The target is UDP-glucose 4-epimerase from Herbaspirillum, or possibly one domain of it. The site combines a loop carrying hydrophobic residues and arginines with a helical stretch that offers nonpolar, polar and charged side chains.

Target sequence: MQAPVHHQEQYKGFHISLRCSGAQGLWEVSDVHIAHGSAMAPALFPRRQLPGRFESAGLAIERGMGWARAVIDNLDPALDGERTAS

Starting antibody Fv: VH: QVQLVQSGAEVKKPGASVKVSCKASGYTFPSYFMNWVRQAPGQGLEWMGDIYPPLGDAQYDKKFQGRVTMTRDTSISTAYMELSRLRSDDTAVYYCARLSLSLVPSPGLGVWGQGTTVTVSS VL: DIQMTQSPSFLSASVGDRVTITCRASQGIYYELAWYQQKPEKAPKRLIYAASSLASGVPSRFSGSGSGTEFTLTISSLQPEDFATYYCQQGYSTPGTFGQGTKLEIK

The two are predicted to dock like this:
Amino acid sequence: MQAPVHHQEQYKGFHISLRCSGAQGLWEVSDVHIAHGSAMAPALFPRRQLPGRFESAGLAIERGMGWARAVIDNLDPALDGERTAS
Amino acid sequence: QVQLVQSGAEVKKPGASVKVSCKASGYTFPSYFMNWVRQAPGQGLEWMGDIYPPLGDAQYDKKFQGRVTMTRDTSISTAYMELSRLRSDDTAVYYCARLSLSLVPSPGLGVWGQGTTVTVSS
Amino acid sequence: DIQMTQSPSFLSASVGDRVTITCRASQGIYYELAWYQQKPEKAPKRLIYAASSLASGVPSRFSGSGSGTEFTLTISSLQPEDFATYYCQQGYSTPGTFGQGTKLEIK
Repeated sequence: MQAPVHHQEQYKGFHISLRCSGAQGLWEVSDVHIAHGSAMAPALFPRRQLPGRFESAGLAIERGMGWARAVIDNLDPALDGERTAS
Repeated sequence: QVQLVQSGAEVKKPGASVKVSCKASGYTFPSYFMNWVRQAPGQGLEWMGDIYPPLGDAQYDKKFQGRVTMTRDTSISTAYMELSRLRSDDTAVYYCARLSLSLVPSPGLGVWGQGTTVTVSS
Repeated sequence: DIQMTQSPSFLSASVGDRVTITCRASQGIYYELAWYQQKPEKAPKRLIYAASSLASGVPSRFSGSGSGTEFTLTISSLQPEDFATYYCQQGYSTPGTFGQGTKLEIK
């Protein structure tokens, strides 16, 4: 059992938090969290793991960051009227 | 107007597979997670999984792992759920539901398809 | 997985009554909870999101409260169209689990 690795990064006004877990020398993104503004804000979607196993924590982080940035880049510019604070 | 329209009812024998479609309109389809939820007769709602359309990444409840596949075709704004090796207890109404993404926390499933009845009879 | 437990499972009430339905989470989910109403042979309809925010087009007699592990849905004055089954769902983590439901019937 290996200690999890945490990574945090700001991207376009969103806070991305990853947890990467390792077992038997293979690593996965075990949690991805994206919130607007700060890490303490609730997630845009329910916390989830990502598929794939990697030979290092660094590769898992790279996968998770690529995925998270793609989510943020594909957000609807209008953010759906039901979801705005109206 | 945001709308999810599902394919029609299916009758299947045990051991077969079923593929349900969910066509979206009125919004930017790739920008939202699509969820699948089922409901057996007289029972509660059961989350099956979701898919993120741009990347095609899907995640499934462990109960369905190995039997369910969720896919999409972004060119026609359609999500699909396929359940294989059907059993009689897979008889249910299957719903697609869009996760509302918001700067407000936990917006939930705000848009639902009309449901697709799948009957598995021996 | 986070288990959601509703109580009561079945509730009999009269038009005009104040009704409260409770949902408990097996671990803290902050306020990441939604409530749905479902009538027979219809898709669920979202009533409440983020524990206490009223969804668009939902009558103001519906309200939600709570955080952490305990949440309530309240109907302040029950109307004939409110006889339905009500579900909570946590939105904190995948799988986004539902409560088992509360069927609300006319007394």

Binder residues carry H: or L: for the heavy or light chain, and target residues have no prefix. Numbering is sequential along each chain. Every structure and outcome here reflects a computer prediction of the interface rather than a laboratory measurement. Each mutant is built on, and compared with, the template, meaning the best design so far.

## Mutant 1: CDR-H3

H:Leu101Val with H:Ser102Pro performs about like the template in silico. The shorter valine gives up leucine's packing against Arg83 and only grazes Leu79, while proline rests against Leu44, which serine hardly reaches. Loss and gain may offset each other in the shifted pose. Neither mutation is kept.

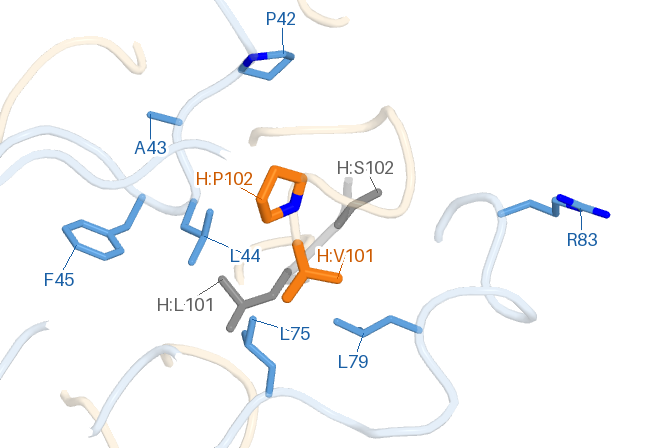
H:Leu101Val and H:Ser102Pro near Leu44, Leu79 and Arg83, with old side chains gray, new ones orange and target residues blue. Dashes in these pictures mark polar contacts in a single prediction; the text follows the consensus of the predictions, so the two can differ.

## Mutant 2: CDR-H2 and CDR-H3

Combining H:Asp50Thr, H:Leu55Val, H:Arg98Lys and H:Leu101Gly underperforms badly in silico, and the set is dropped. In the template, H:Asp50 and H:Arg98 form salt bridges with Arg48 and Asp80, H:Leu55 lies against Trp67 and Ala70, and H:Leu101 meets Arg83. The mutant has no reliable pose, so the missing negative charge and reduced hydrophobic surface are only possible causes.

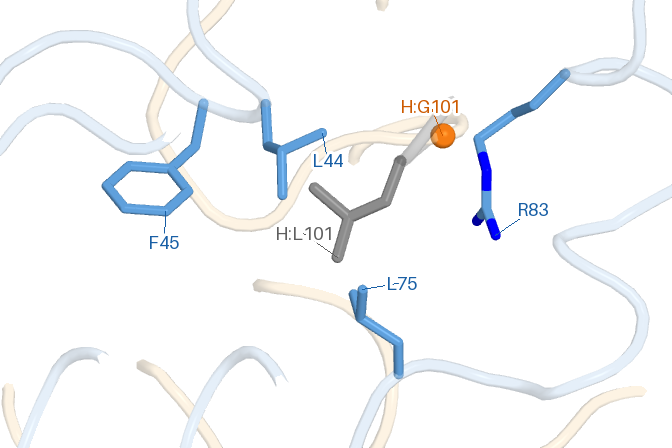
H:Leu101Gly overlaid on the template's pose, with Leu44, Phe45, Leu75 and Arg83.

## Mutant 3: CDR-H3

The pair H:Arg98Ile and H:Leu101Ile outperforms the template in silico and is carried forward. Neither isoleucine holds a steady target contact, so the Asp80 salt bridge and Arg83 packing disappear.

As the pose shifts, H:Ser102 gains a hydrogen bond to the Ala43 backbone, and H:Tyr32 exchanges its bond to Asp76 for packing against Leu79. H:Leu103 replaces H:Pro105 against Pro42, and H:Leu99 leaves Phe45. The benefit seems indirect and cannot be assigned to either mutation.

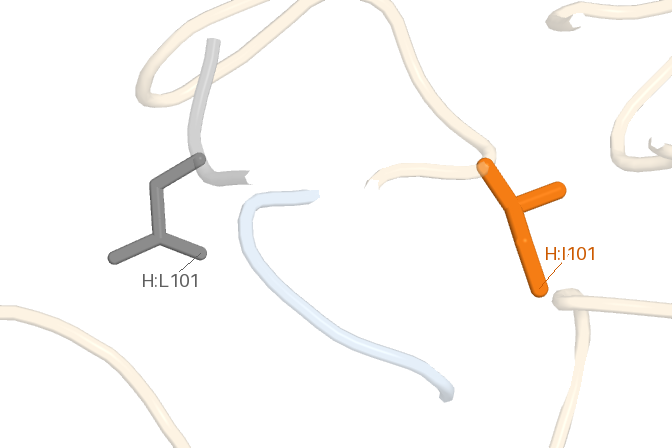
H:Leu101Ile, with the previous binder overlaid on the mutant's pose.

## Mutant 4: CDR-H1, CDR-H2 and CDR-L3

With H:Ser31Thr, H:Asp50Arg, H:Tyr52Arg and L:Ser93Thr, the design underperforms by a wide margin in silico and is set aside. It cannot be placed with confidence. The template's H:Ser31 bonds to the Asp76 backbone, H:Tyr52 contacts Val71 and Asn74, and L:Ser93 brushes Pro46 and Arg47. Replacing H:Asp50 with arginine would put a positive charge opposite Arg48, its salt-bridge partner. Repulsion is plausible, though the other mutations may contribute.

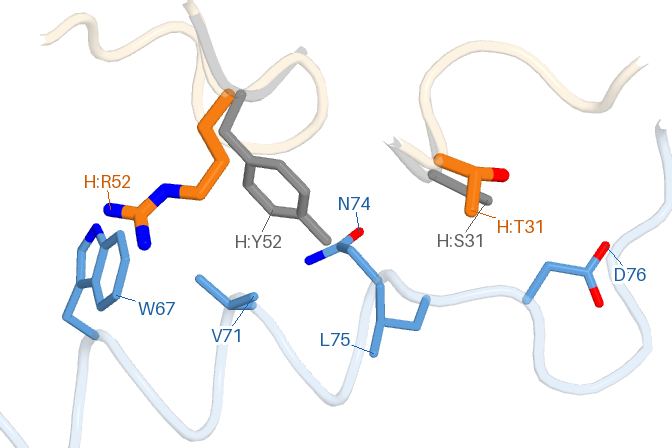
H:Tyr52Arg and H:Ser31Thr on the template's pose, with Trp67, Val71, Asn74 and Asp76.

## Mutant 5: CDR-L3

L:Ser93Tyr alone roughly matches the template in silico. Where serine skims Pro46 and Arg47, tyrosine packs against Arg47 and hydrogen-bonds to the backbone of the target's Ser30. L:Thr94 also gains a bond to the Pro46 backbone. A large ring appears to fit here, but the added contacts bring no clear advantage, and serine stays.

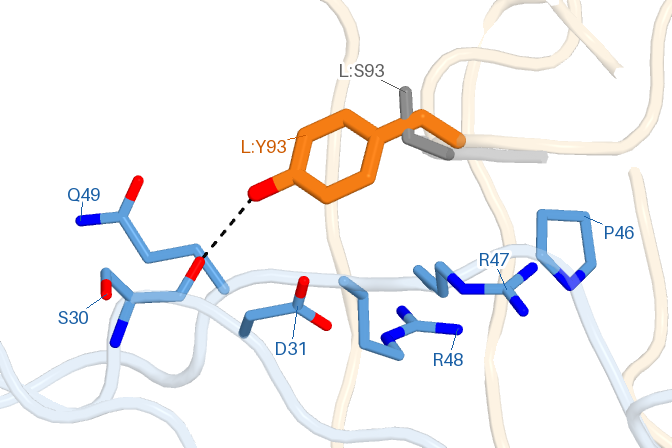
L:Ser93Tyr with target residues Ser30, Pro46, Arg47 and Arg48.

## Mutant 6: CDR-H2 and CDR-L3

H:Tyr52Lys plus L:Tyr92Thr strongly underperforms in silico, leaving the template unchanged. H:Tyr52 normally lies against Val71 and Asn74 and bonds to the Val71 backbone, while L:Tyr92 holds Arg47 through packing and a backbone-to-backbone hydrogen bond. No dependable pose emerges for the mutant. Flexible lysine and small threonine may be poor substitutes for broad aromatic surfaces, but their effects cannot be separated.

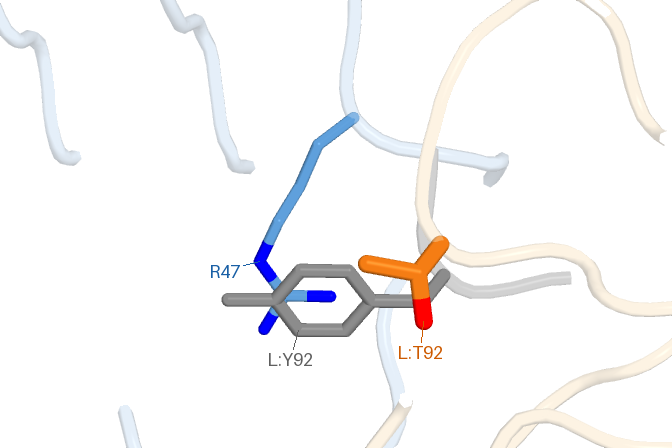
L:Tyr92Thr on the template's pose, beside Arg47.

## Mutant 7: CDR-H1, CDR-H2 and CDR-L3

This mutant carries H:Tyr32Arg, H:Pro54Tyr, H:Leu55Arg and L:Tyr92Ala, and it underperforms severely in silico. The original residues pack against Leu79, Asn74, Ala70 and Arg47, respectively. Arginines would bring charge to nonpolar Leu79 and Ala70, and alanine removes the ring beside Arg47. Without a trustworthy pose, these remain suspected causes. The template is retained.

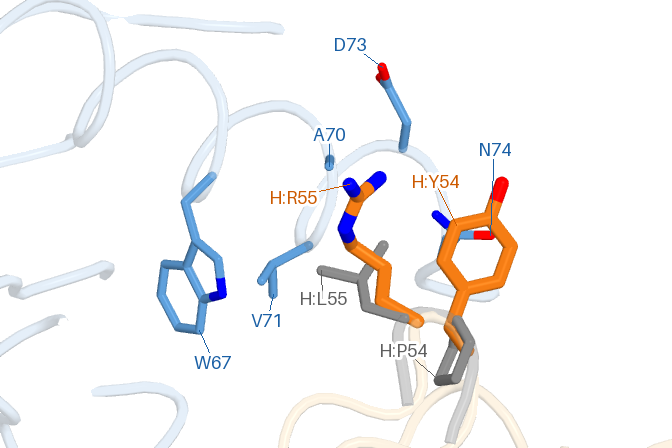
H:Leu55Arg and H:Pro54Tyr on the template's pose, with Trp67, Ala70 and Asn74.

## Mutant 8: CDR-H3

H:Pro105Ser and H:Ser106Leu together come out about level with the template in silico and are not adopted. Leucine settles against Leu79, which the old serine only grazes, but both position 105 and H:Val104 lose their packing with Leu44. One hydrophobic patch seems to be traded for another.

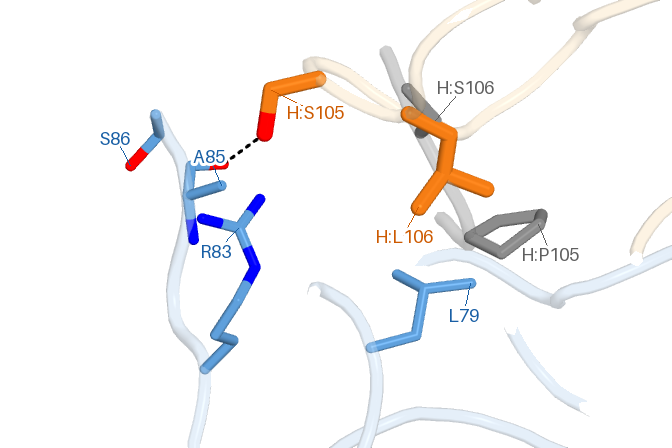
H:Pro105Ser and H:Ser106Leu near Leu79 and Arg83, with the template overlaid on the mutant's pose.

## Mutant 9: CDR-H1 and CDR-H2

Introducing H:Pro30Gln and H:Asp57Thr makes little difference in silico, so the template stands. Glutamine just reaches Asn74, whereas proline has no steady contact. Threonine preserves aspartate's hydrogen bond to Trp67, suggesting that a neutral oxygen can serve for this interaction.

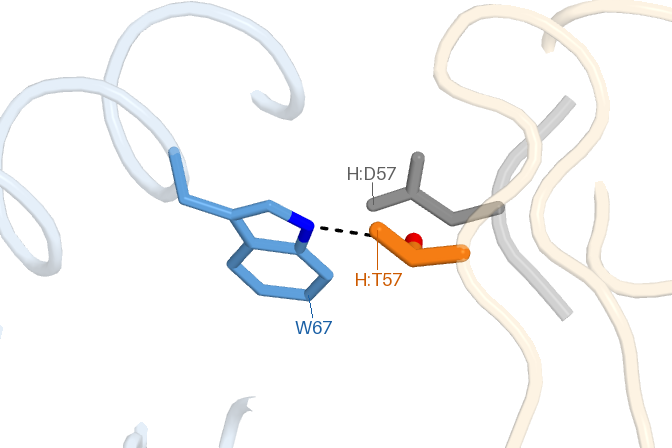
H:Asp57Thr beside Trp67.

## Mutant 10: CDR-H2 and CDR-L3

H:Asp57Ser paired with L:Ser93Gly greatly underperforms in silico and is discarded. The replaced aspartate bonds to Trp67, and the replaced serine lightly touches Pro46 and Arg47. The mutant yields no convincing pose. Since both positions tolerate other substitutions, these contacts do not readily explain the drop. Glycine might loosen CDR-L3, or serine might hold Trp67 less well than threonine does.

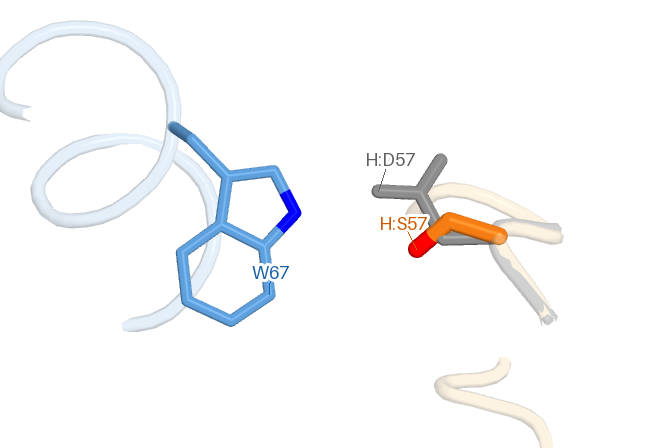
H:Asp57Ser on the template's pose, beside Trp67.

## Mutant 11: CDR-H3 and CDR-L3

With H:Pro105Ser and L:Gly96Leu, the design outperforms the template in silico and replaces it. Glycine has no steady contact, while leucine supplies a nonpolar side chain against the Pro46 ring. The pose shifts, and position 105 goes from packing with Leu44 to skimming Pro42 and Ala43. H:Ser102 loses its Ala43 bond, and H:Val104 leaves Leu44.

Because H:Pro105Ser also appears in the neutral mutant 8, the leucine is a plausible source of the gain, though it is not tested alone.

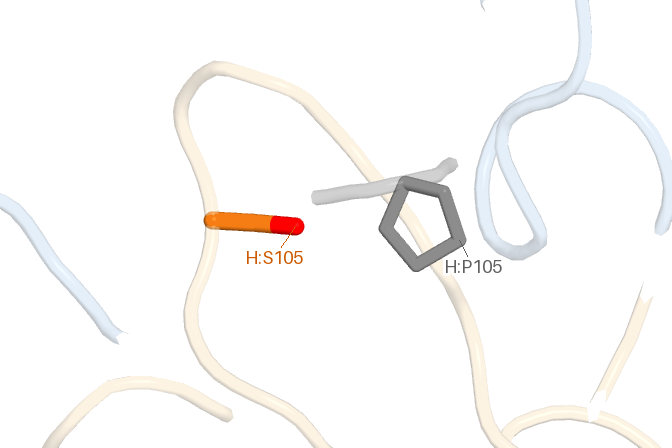
H:Pro105Ser, with the previous binder overlaid on the mutant's pose.

## Mutant 12: CDR-H3

H:Ile98Arg, a return to the starting residue, outperforms the template in silico and is kept. Neither side chain contacts the target steadily, and the original Asp80 salt bridge does not return.

In the shifted pose, H:Tyr32 packs against Asp76 and hydrogen-bonds to it, and H:Ser102 bonds to Glu82. H:Tyr52 loses its Asn74 packing, and H:Gln59 its bond to the Gln49 backbone. Arginine may help by positioning nearby loops in this background. Its removal in mutant 3 shows that a favorable pair does not vouch for each of its mutations.

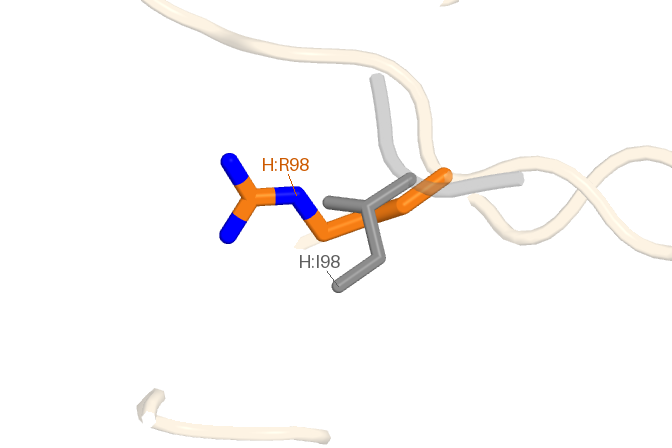
H:Ile98Arg in close-up.

## Mutant 13: The heavy-chain CDRs

The combination of H:Ser31Ala, H:Tyr32Phe, H:Asp50Ile and H:Leu99Met underperforms heavily in silico and goes no further. It removes the hydroxyls of H:Ser31, which bonds to the Asn74 and Asp76 backbones, and H:Tyr32, which bonds to Asp76. It also eliminates the acid facing Arg48 and reshapes the side chain against Phe45 and Pro46. Lost polar pairing is a reasonable explanation, but there is no reliable pose to check.

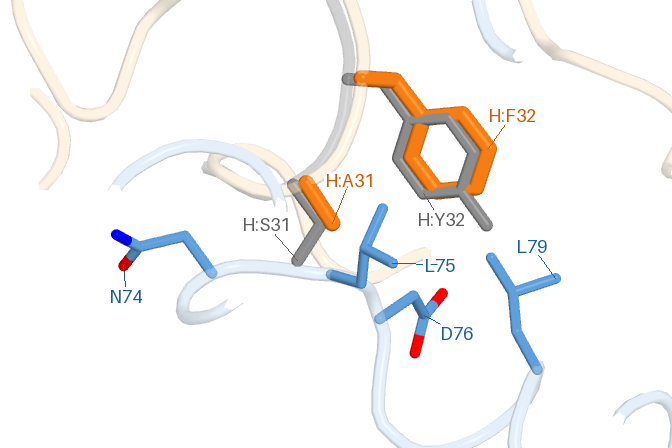
H:Ser31Ala and H:Tyr32Phe on the template's pose, with Asn74, Leu75, Asp76 and Leu79.

## Mutant 14: CDR-H1 and CDR-H3

H:Ser31Asp with H:Leu99Ile sharply underperforms in silico, and neither is kept. Aspartate loses serine's bonds to the target backbone and its Asp76 packing, merely brushing Asn74. Isoleucine retains Pro46 but loses Phe45.

The pose moves, separating H:Tyr32 from Asp76 and breaking the bond from H:Ser102 to Glu82. New contacts, H:Ile101 with Leu75 and H:Ser102 with the Leu44 backbone, apparently do not compensate. Repulsion from Asp76 and isoleucine's different branching could each contribute.

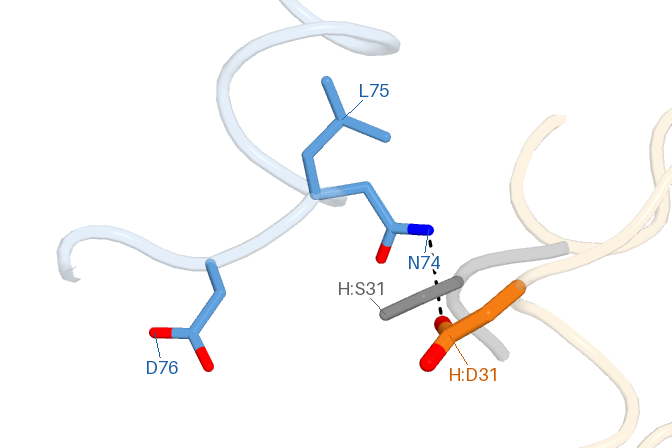
H:Ser31Asp with Asn74, Leu75 and Asp76.

## Mutant 15: The heavy-chain CDRs

Carrying H:Thr28Pro, H:Pro30Thr, H:Pro54Lys and H:Ile101Gln, this mutant outperforms the template in silico and takes its place. Position 28 trades a hydrogen bond to Asp76 for packing, and position 30, previously without a steady contact, gains a backbone hydrogen bond to Asn74. Lysine maintains proline's packing with Asn74. Glutamine lies against Leu79, where isoleucine only grazes Leu44, Leu75 and Leu79.

Elsewhere, H:Tyr52 bonds to Asn74 and H:Asp57 forms a salt bridge with Arg63, while H:Val104 leaves Glu82. Better polar pairing along the helix may explain the gain, which belongs to the set as a whole.

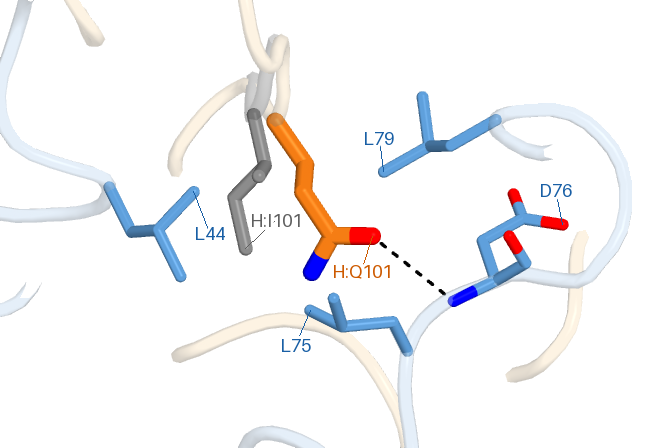
H:Ile101Gln with Leu44, Leu75, Asp76 and Leu79.

## The resulting design and the target's preferences

Mutant 15 is the best overall and far outperforms the start in silico, with a confidently predicted interface. Its net mutations are H:Thr28Pro, H:Pro30Thr, H:Pro54Lys, H:Leu101Gln, H:Pro105Ser and L:Gly96Leu.

Final sequence: VH: QVQLVQSGAEVKKPGASVKVSCKASGYPFTSYFMNWVRQAPGQGLEWMGDIYPKLGDAQYDKKFQGRVTMTRDTSISTAYMELSRLRSDDTAVYYCARLSQSLVSSPGLGVWGQGTTVTVSS VL: DIQMTQSPSFLSASVGDRVTITCRASQGIYYELAWYQQKPEKAPKRLIYAASSLASGVPSRFSGSGSGTEFTLTISSLQPEDFATYYCQQGYSTPLTFGQGTKLEIK

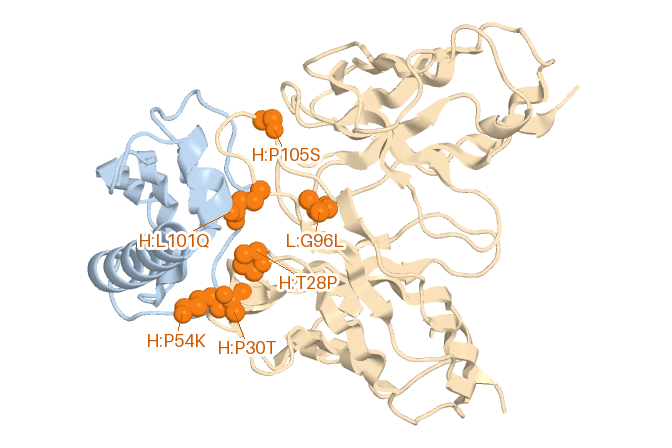
The final complex, with the target pale blue, the binder pale orange and side chains that differ from the start as orange spheres.

Against the target's loop, the predictions favor nonpolar side chains over Leu44, Phe45 and Pro46, supplied by H:Phe33, H:Leu99, H:Pro107 and L:Leu96. They also favor an acid at H:Asp50 opposite Arg48 and a ring at L:Tyr92 against Arg47, whose backbone bonds with L:Tyr92 and L:Thr94.

Along the helical stretch, the preferred design places the hydroxyl-bearing H:Ser31, H:Tyr32 and H:Tyr52 around Asn74 and Asp76. Hydrophobic H:Leu55 covers Trp67 and Ala70, while H:Asp57 offers oxygens to Trp67 and Arg63. H:Ser102 bonds to Glu82, and H:Leu103 nestles among Phe14, His36, Leu79, Glu82 and Arg83. H:Arg98 is preferred to isoleucine in the later background, despite lacking a steady contact.

The predictions argue against removing the acid facing Arg48, adding one beside Asp76, replacing the interface tyrosines, or pairing H:Asp57Ser with L:Ser93Gly. Each warning comes from combined mutations, so it applies most firmly to the combinations tried.